Side-chain swaps in a minibinder for SecC

A glutamine on a target loop stands out at this site, hydrogen bonding along successive turns of a binder helix. The target is the zinc chelation protein SecC from Chloroflexota, possibly a single domain of it, and the binder is a helical miniprotein of 78 residues. All structures and binding effects here are computed, not measured.

Target sequence: MKPFPPKNPCPCHSGDTYMACCRPFHQGKAAPTPVKLMRARYSAYALQNAEFIMQTTHRESPHYKTDKRLWRAEILAFTQQTEFIALTILNTTADTVTFRAGLLQNQRDASFTERSTFKRMDGKWQYVSGVYD

Starting binder: MKSYEELLEEAEREIEKIFPKELAEKLKRNLRKNKRLRKKKLFKKLKRAIKRAKRLIDENGGDGIIMAMLQINQVLSQ

Modelled complex:
């Protein structure tokens, strides 16, 4: 994970500081809603926190990988070459979040909109999958 | 033997099959802007990147799409 000052604006672009927004979830607090988990996962990508991404991916996700070393390497390769510049929540339901992520890759616009689906496991929200456009 | 335009159109069709419409249009625009893709060596790298992009999406679903875009954008930055 990349070092990040706790009093800086949260990388999820919520308008709160990191310590008041996503840092507790990165430190082990269970996210109480899909939106808070999604913001924490966005911040984790921005901070190169591959462990948080793997730990919050539901075991039943088609994206769950048993080779943790390979999975970690794929996440880090992506995050290290991507700038996470914006996040806007467009819609939420009890178990989905639709959001627009502002991303740059090698100075090229890689922004997208996703509807992410989440499930609870052992009382904790976890990411399952997303669909695009 | 295929012309450059024919090769480029084939690559664009593969990108359209793989990526959501918005992202596919961004990638096609980036391909058309890149003057170096006429070089055979770089175009071969593009074709391999498109194949890797498809595999990333097949294996990772929604999360794989942005990983897949990076494969192509890295080639265009060489």
């Amino acid at each position: 994970m990349k070092p990040f000052p706790p009093k800086n604006p949260c990388p999820c672009h919520s308008g709160d500081t990191y310590m008041a927004c996503c840092r507790p979830f990165h430190q082990g607090k269970a996210a109480p809603t899909p939106v808070k988990l999604m913001r924490a996962r966005y911040s984790a990508y921005a901070l190169q926190n591959a462990e948080f991404i793997m730990q919050t991916t539901h075991r039943e996700s088609p994206h769950y990988k048993t080779d943790k070393r390979l999975w970690r390497a794929e996440i880090l390769a992506f995050t290290q070459q991507t700038e996470f510049i914006a996040l806007t929540i467009l819609n939420t339901t009890a178990d989905t979040v639709t959001f627009r992520a502002g991303l740059l890759q090698n100075q090229r616009d890689a922004s997208f909109t996703e509807r992410s689906t989440f499930k609870r496991m052992d009382g904790k929200w976890q990411y399952v999958s997303g669909v695009y456009d | 033997m295929k012309s450059y335009e024919e090769l480029l159109e084939e690559a664009e069709r593969e990108i359209e099959k793989i990526f959501p419409k918005e992202l596919a249009e961004k990638l096609k625009r980036n391909l058309r802007k890149n003057k170096r893709l006429r070089k055979k060596k770089l175009f071969k790298k593009l074709k391999r990147a498109i194949k890797r992009a498809k595999r990333l999406i097949d294996e990772n679903g929604g999360d794989g799409i942005i990983m897949a875009m990076l494969q192509i954008n890295q080639v265009l930055s060489q």

That glutamine is Gln105. The binder's fourth helix runs past it, from the target's Phe78, Leu103 and Phe112 to its Asn106 and Arg108, while the second helix meets the target's Arg100 and Asp109. Each step makes one swap in the parent, meaning the best design so far, and only a variant that scores above the parent replaces it.

Step 1 changes methionine 69 to tyrosine, and predicted binding is sharply reduced. In the parent, this fourth-helix methionine rests against the target's Ala110. The variant cannot be placed reliably, so its contacts are unknown, but a rigid ring may be too bulky where a flexible chain fits.

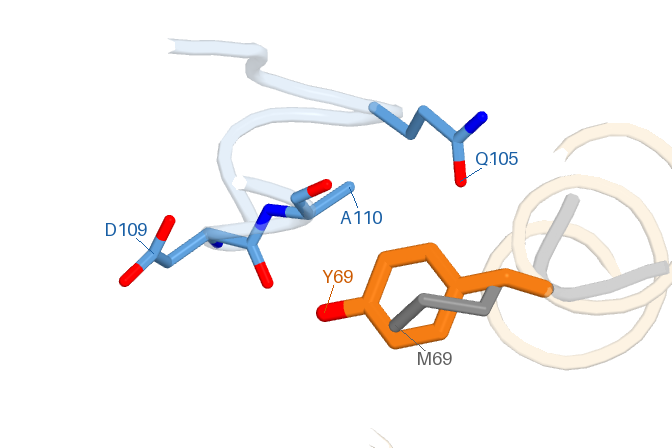
Methionine 69 to tyrosine, laid onto the parent's pose near target Gln105, Asp109 and Ala110, with the old side chain gray, the new one orange and target residues blue. The close-ups each come from a single predicted structure, whose polar contacts are dashed; the text follows the consensus of the predictions, so the two can differ.

Step 2, aspartate 63 to phenylalanine, is computed to be favorable. From the loop before the fourth helix, the aspartate lies against the target's Tyr127, whereas the phenylalanine meets its Tyr45, Phe78 and Phe112. A nonpolar side chain probably suits this aromatic pocket better than a carboxylate, which is costly to take out of water. This variant becomes the parent.

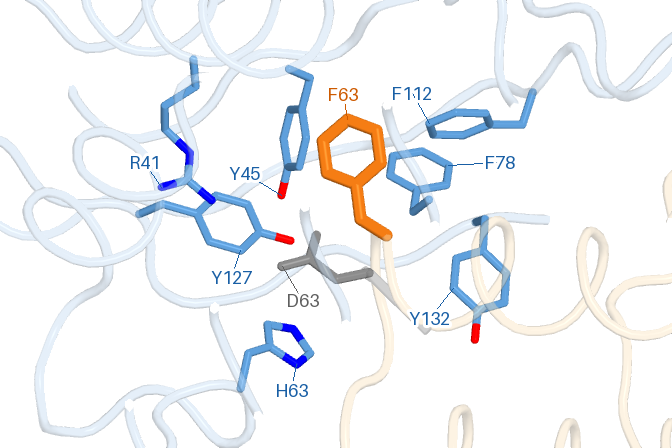
Aspartate 63 to phenylalanine, with target Tyr45, Phe78, Phe112 and Tyr127.

In step 3, methionine 69 to alanine, computed binding goes down. The short side chain gives up the target's Ala110 and only grazes its Gln105, and binder Leu23 loses contact with target Phe112. Methionine seems to fill a space too large for alanine and too tight for tyrosine.

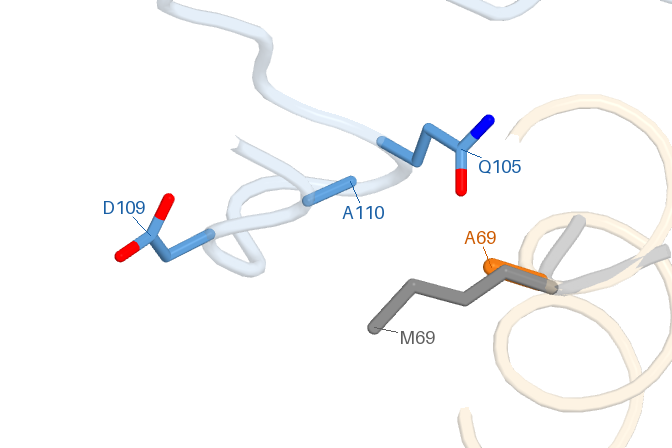
Methionine 69 to alanine, with target Gln105, Asp109 and Ala110.

Step 4 swaps lysine 26 to arginine and scores below the parent. On the second helix, the lysine forms a salt bridge with target Asp109 and hydrogen bonds to the backbone of target Ser111. The variant's binding mode is uncertain. Arginine keeps the charge, but its larger head may be harder to accommodate beside the target's positive Arg100.

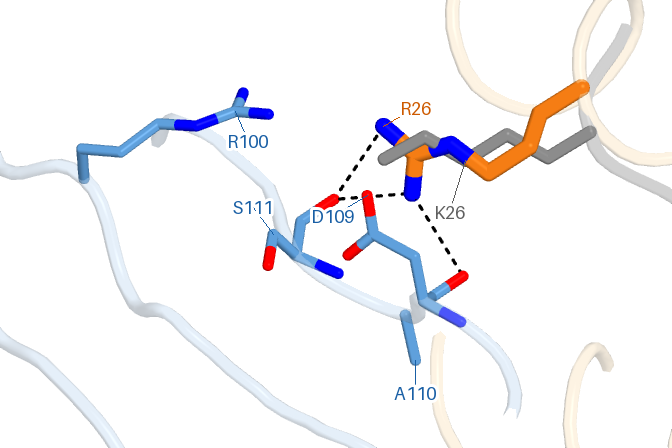
Lysine 26 to arginine, with target Arg100, Asp109 and Ser111.

With step 5, isoleucine 57 to tryptophan, predicted binding is essentially unchanged. The isoleucine, on the third helix, has no lasting contact with the target, while the tryptophan reaches the target's Tyr132. An added contact need not bring a gain, and the swap is not kept.

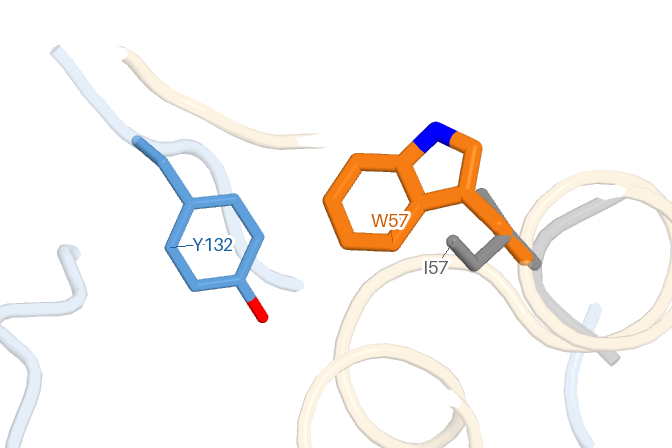
Isoleucine 57 to tryptophan, with target Tyr132.

Step 6, glutamate 22 to asparagine, is predicted to impair binding severely. The glutamate links the second helix to the target's Arg100 through a salt bridge. Asparagine is shorter and neutral, and no dependable complex emerges, which suggests that the charge pair helps position the binder.

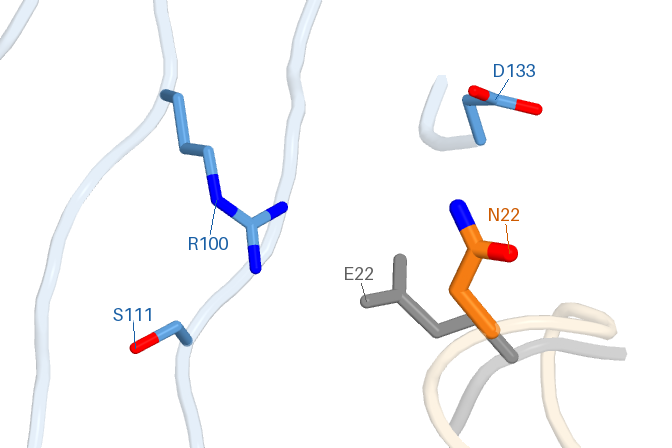
Glutamate 22 to asparagine, with target Arg100, Ser111 and Asp133.

Step 7 takes asparagine 30 to aspartate and is computed to be unfavorable. This second-helix position goes from leaning on target Arg108 to forming a salt bridge with it. However, binder Leu23 and Phe63 both lose target Phe112, and binder Lys26 loses its hydrogen bond to target Ser111. The new pair may pull the binder away from more useful contacts.

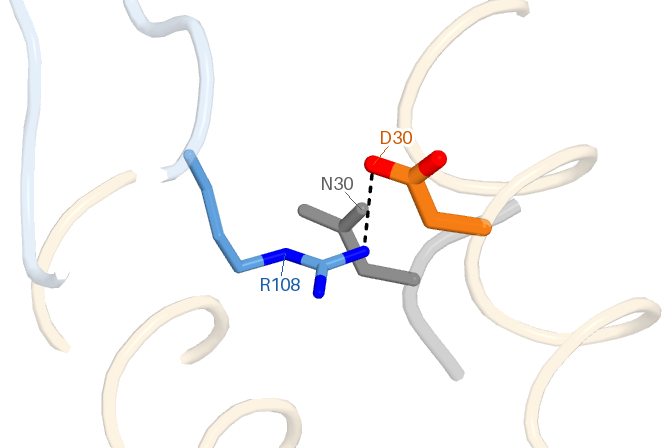
Asparagine 30 to aspartate, with target Arg108.

At step 8, methionine 67 to valine, predicted binding is reduced. The methionine extends from the fourth helix to the target's Ile75 and Phe78, while valine makes no consistent contact. Binder Phe63 trades target Phe112 for Ile75, and binder Ile66 loses target Leu103. Valine is likely too short for this nonpolar patch, and its branched shape is less suited to a helix.

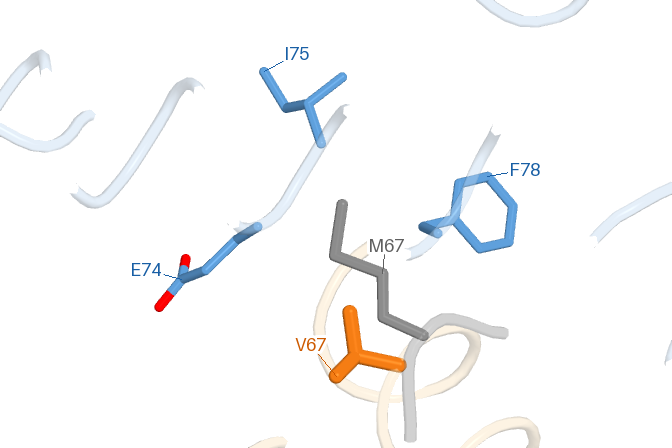
Methionine 67 to valine, with target Glu74, Ile75 and Phe78.

Step 9, asparagine 73 to tryptophan, scores far below the parent. The small amide, on the fourth helix, hydrogen bonds to target Gln105 and sits against target Arg108. The variant finds no well-defined placement, plausibly because the large indole crowds this loop and cannot reproduce the bond.

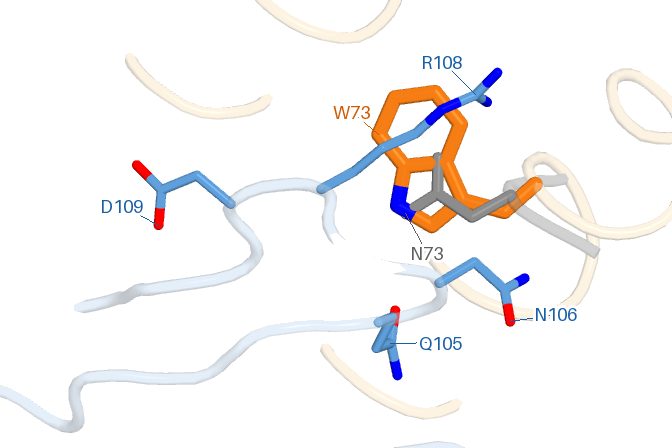
Asparagine 73 to tryptophan, with target Gln105, Asn106 and Arg108.

Step 10 changes glutamine 74 to asparagine, and computed binding stays about level. The shorter amide keeps the fourth helix's hydrogen bond to target Gln81, loses the packing against it, and adds a bond to target Asn106. Either amide appears adequate, and the parent keeps its glutamine.

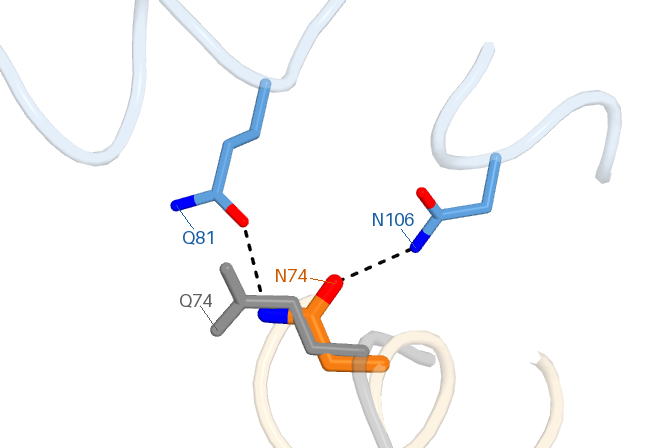
Glutamine 74 to asparagine, with target Gln81 and Asn106.

In step 11, leucine 70 to phenylalanine, computed binding goes down steeply. Midway along the fourth helix, the leucine nestles among the target's Phe78, Gln81 and Gln105, with its backbone hydrogen bonded to Gln105. The variant has no trustworthy docking arrangement. Both side chains are nonpolar, so size and shape are the likely problem.

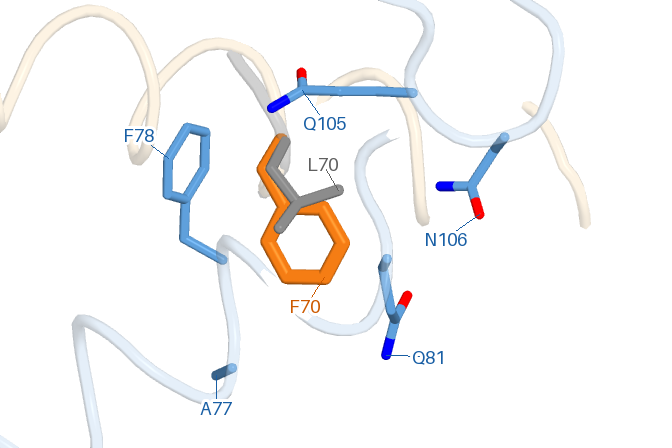
Leucine 70 to phenylalanine, with target Phe78, Gln81 and Gln105.

Step 12, phenylalanine 63 to methionine, scores about the same as the parent. Methionine retains the target's Tyr45 but not its Phe78 or Phe112. That this costs so little suggests nonpolar character matters more here than the ring itself. Phenylalanine stays.

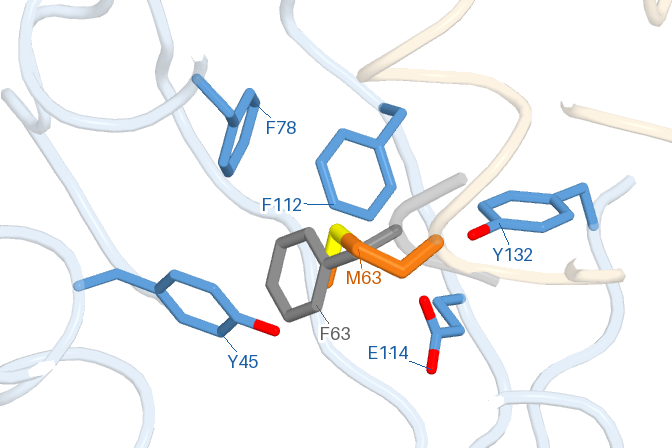
Phenylalanine 63 to methionine, with target Tyr45, Phe78 and Phe112.

Step 13 swaps serine 77 to leucine and is computed to be strongly unfavorable. Near the end of the fourth helix, the serine touches target Asn106 and hydrogen bonds to target Arg108. The variant's position is unresolved, perhaps because leucine removes the hydroxyl and pushes a greasy group against a polar loop.

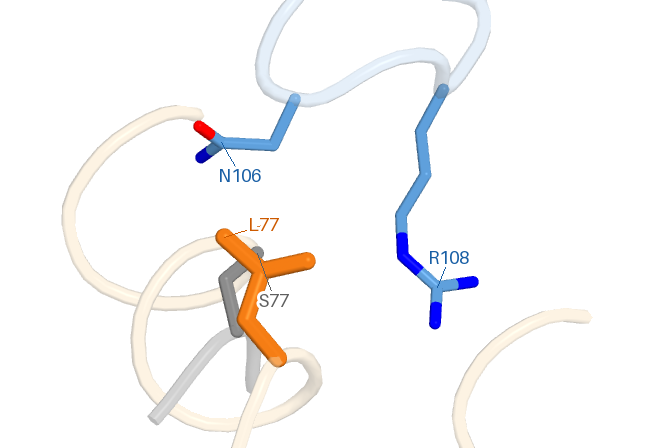
Serine 77 to leucine, with target Asn106 and Arg108.

Step 14, asparagine 60 to leucine, is predicted to impair binding. This loop residue keeps its backbone hydrogen bond to the target's His63 and now also presses against it. The binder's Phe63 gains contact with that histidine but loses target Phe112, so the loop may be seated less well.

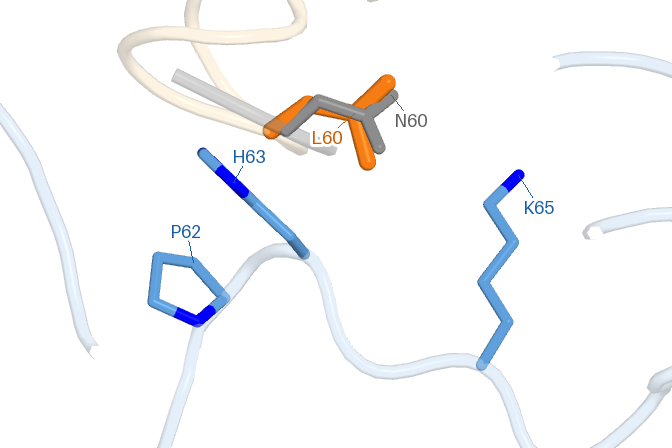
Asparagine 60 to leucine, with target Pro62, His63 and Lys65.

With step 15, glutamate 22 to arginine, predicted binding is greatly reduced. A positive side chain replaces the salt-bridge partner of target Arg100, and the complex cannot be modelled with confidence. Repulsion may contribute, but neutral asparagine also fares badly, so the missing negative charge is the simpler explanation.

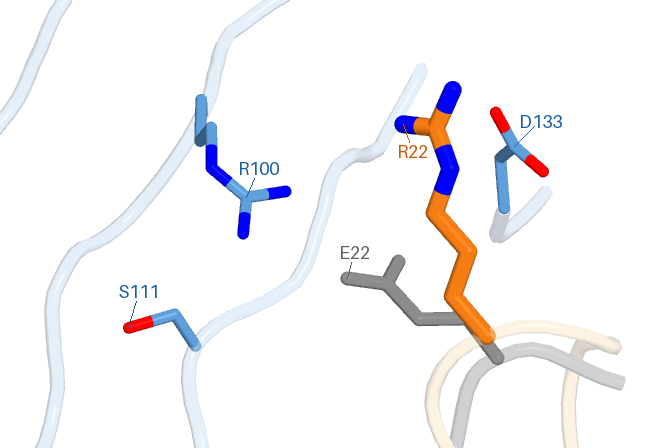
Glutamate 22 to arginine, with target Arg100, Ser111 and Asp133.

Step 16 changes isoleucine 57 to lysine, and computed binding goes up. Neither side chain holds a contact with the target, yet binder Phe63 now also reaches the target's Phe84 and Phe99. The effect appears indirect, and the contacts do not show how it arises. The new parent carries Lys57 and Phe63.

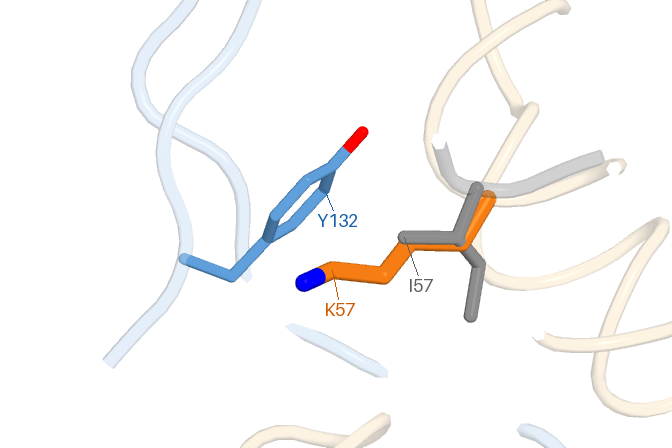
Isoleucine 57 to lysine, with target Tyr132.

Step 17 applies methionine 69 to alanine to this parent and scores far below it. As before, contact with target Ala110 gives way to a faint brush with target Gln105, and binder Leu23 leaves target Phe112. A loss in both backgrounds supports the idea that methionine's reach matters.

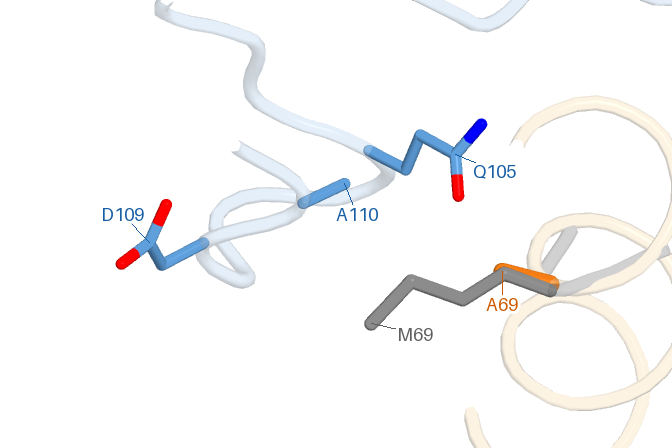
Methionine 69 to alanine, with target Gln105, Asp109 and Ala110.

Step 18, isoleucine 66 to glycine, is predicted to improve binding greatly. Early in the fourth helix, the isoleucine lies against the target's Phe78, Leu103 and Phe112, whereas glycine keeps only the backbone hydrogen bond to target Gln105. Nearby, binder Phe63 gains target Ala101, binder Ile65 gains target Phe112, and binder Asn60 hydrogen bonds to target Lys65. On the second helix, Leu23 loses target Phe112 and Lys26 loses its bond to target Ser111. Glycine usually destabilizes a helix, but removing the side chain may let its neighbors settle closer to the target. The swap is kept.

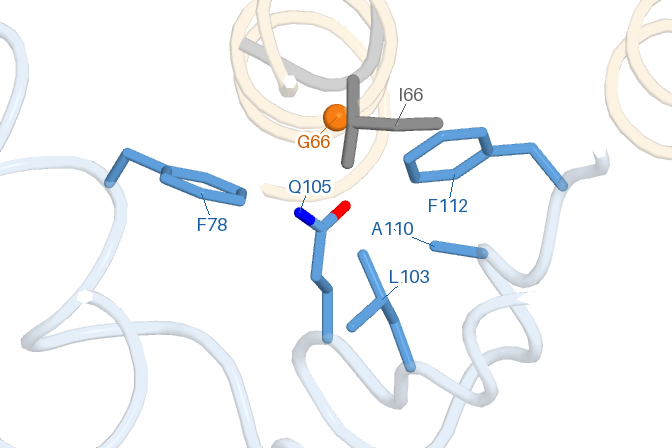
Isoleucine 66 to glycine, with target Phe78, Leu103, Gln105 and Phe112.

The best design combines aspartate 63 to phenylalanine, isoleucine 57 to lysine and isoleucine 66 to glycine. Its predicted binding is greatly improved over the start, and its interface is modelled with confidence.

Final binder: MKSYEELLEEAEREIEKIFPKELAEKLKRNLRKNKRLRKKKLFKKLKRAIKRAKRLKDENGGFGIGMAMLQINQVLSQ

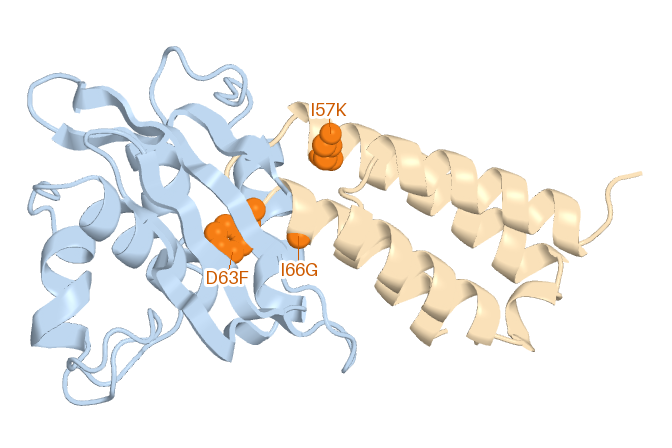
The final complex, with the target pale blue, the binder pale orange and the side chains that differ from the start as orange spheres.

Against this target, the predictions favor a nonpolar side chain at binder position 63. In the final design, phenylalanine there occupies a pocket lined by the target's Tyr42, Tyr45, Phe78, Phe84, Phe99, Ala101, Leu103 and Phe112. They also favor glycine over isoleucine at 66 and, for less clear reasons, lysine at 57. Along the binder's fourth helix, the preferred packing comes from methionines at 67 and 69 and leucine at 70, followed by compact polar groups: asparagine at 73, either amide at 74 and serine at 77. On the second helix, glutamate at 22 and lysine at 26 complement the target's Arg100 and Asp109.

The predictions disfavor aromatic rings at binder positions 69, 70 and 73, shorter replacements for either interface methionine, leucine at 60 or 77, arginine at 26, aspartate at 30 and loss of the negative charge at 22. A new contact is best judged together with what it displaces, particularly around the pocket that holds binder residue 63.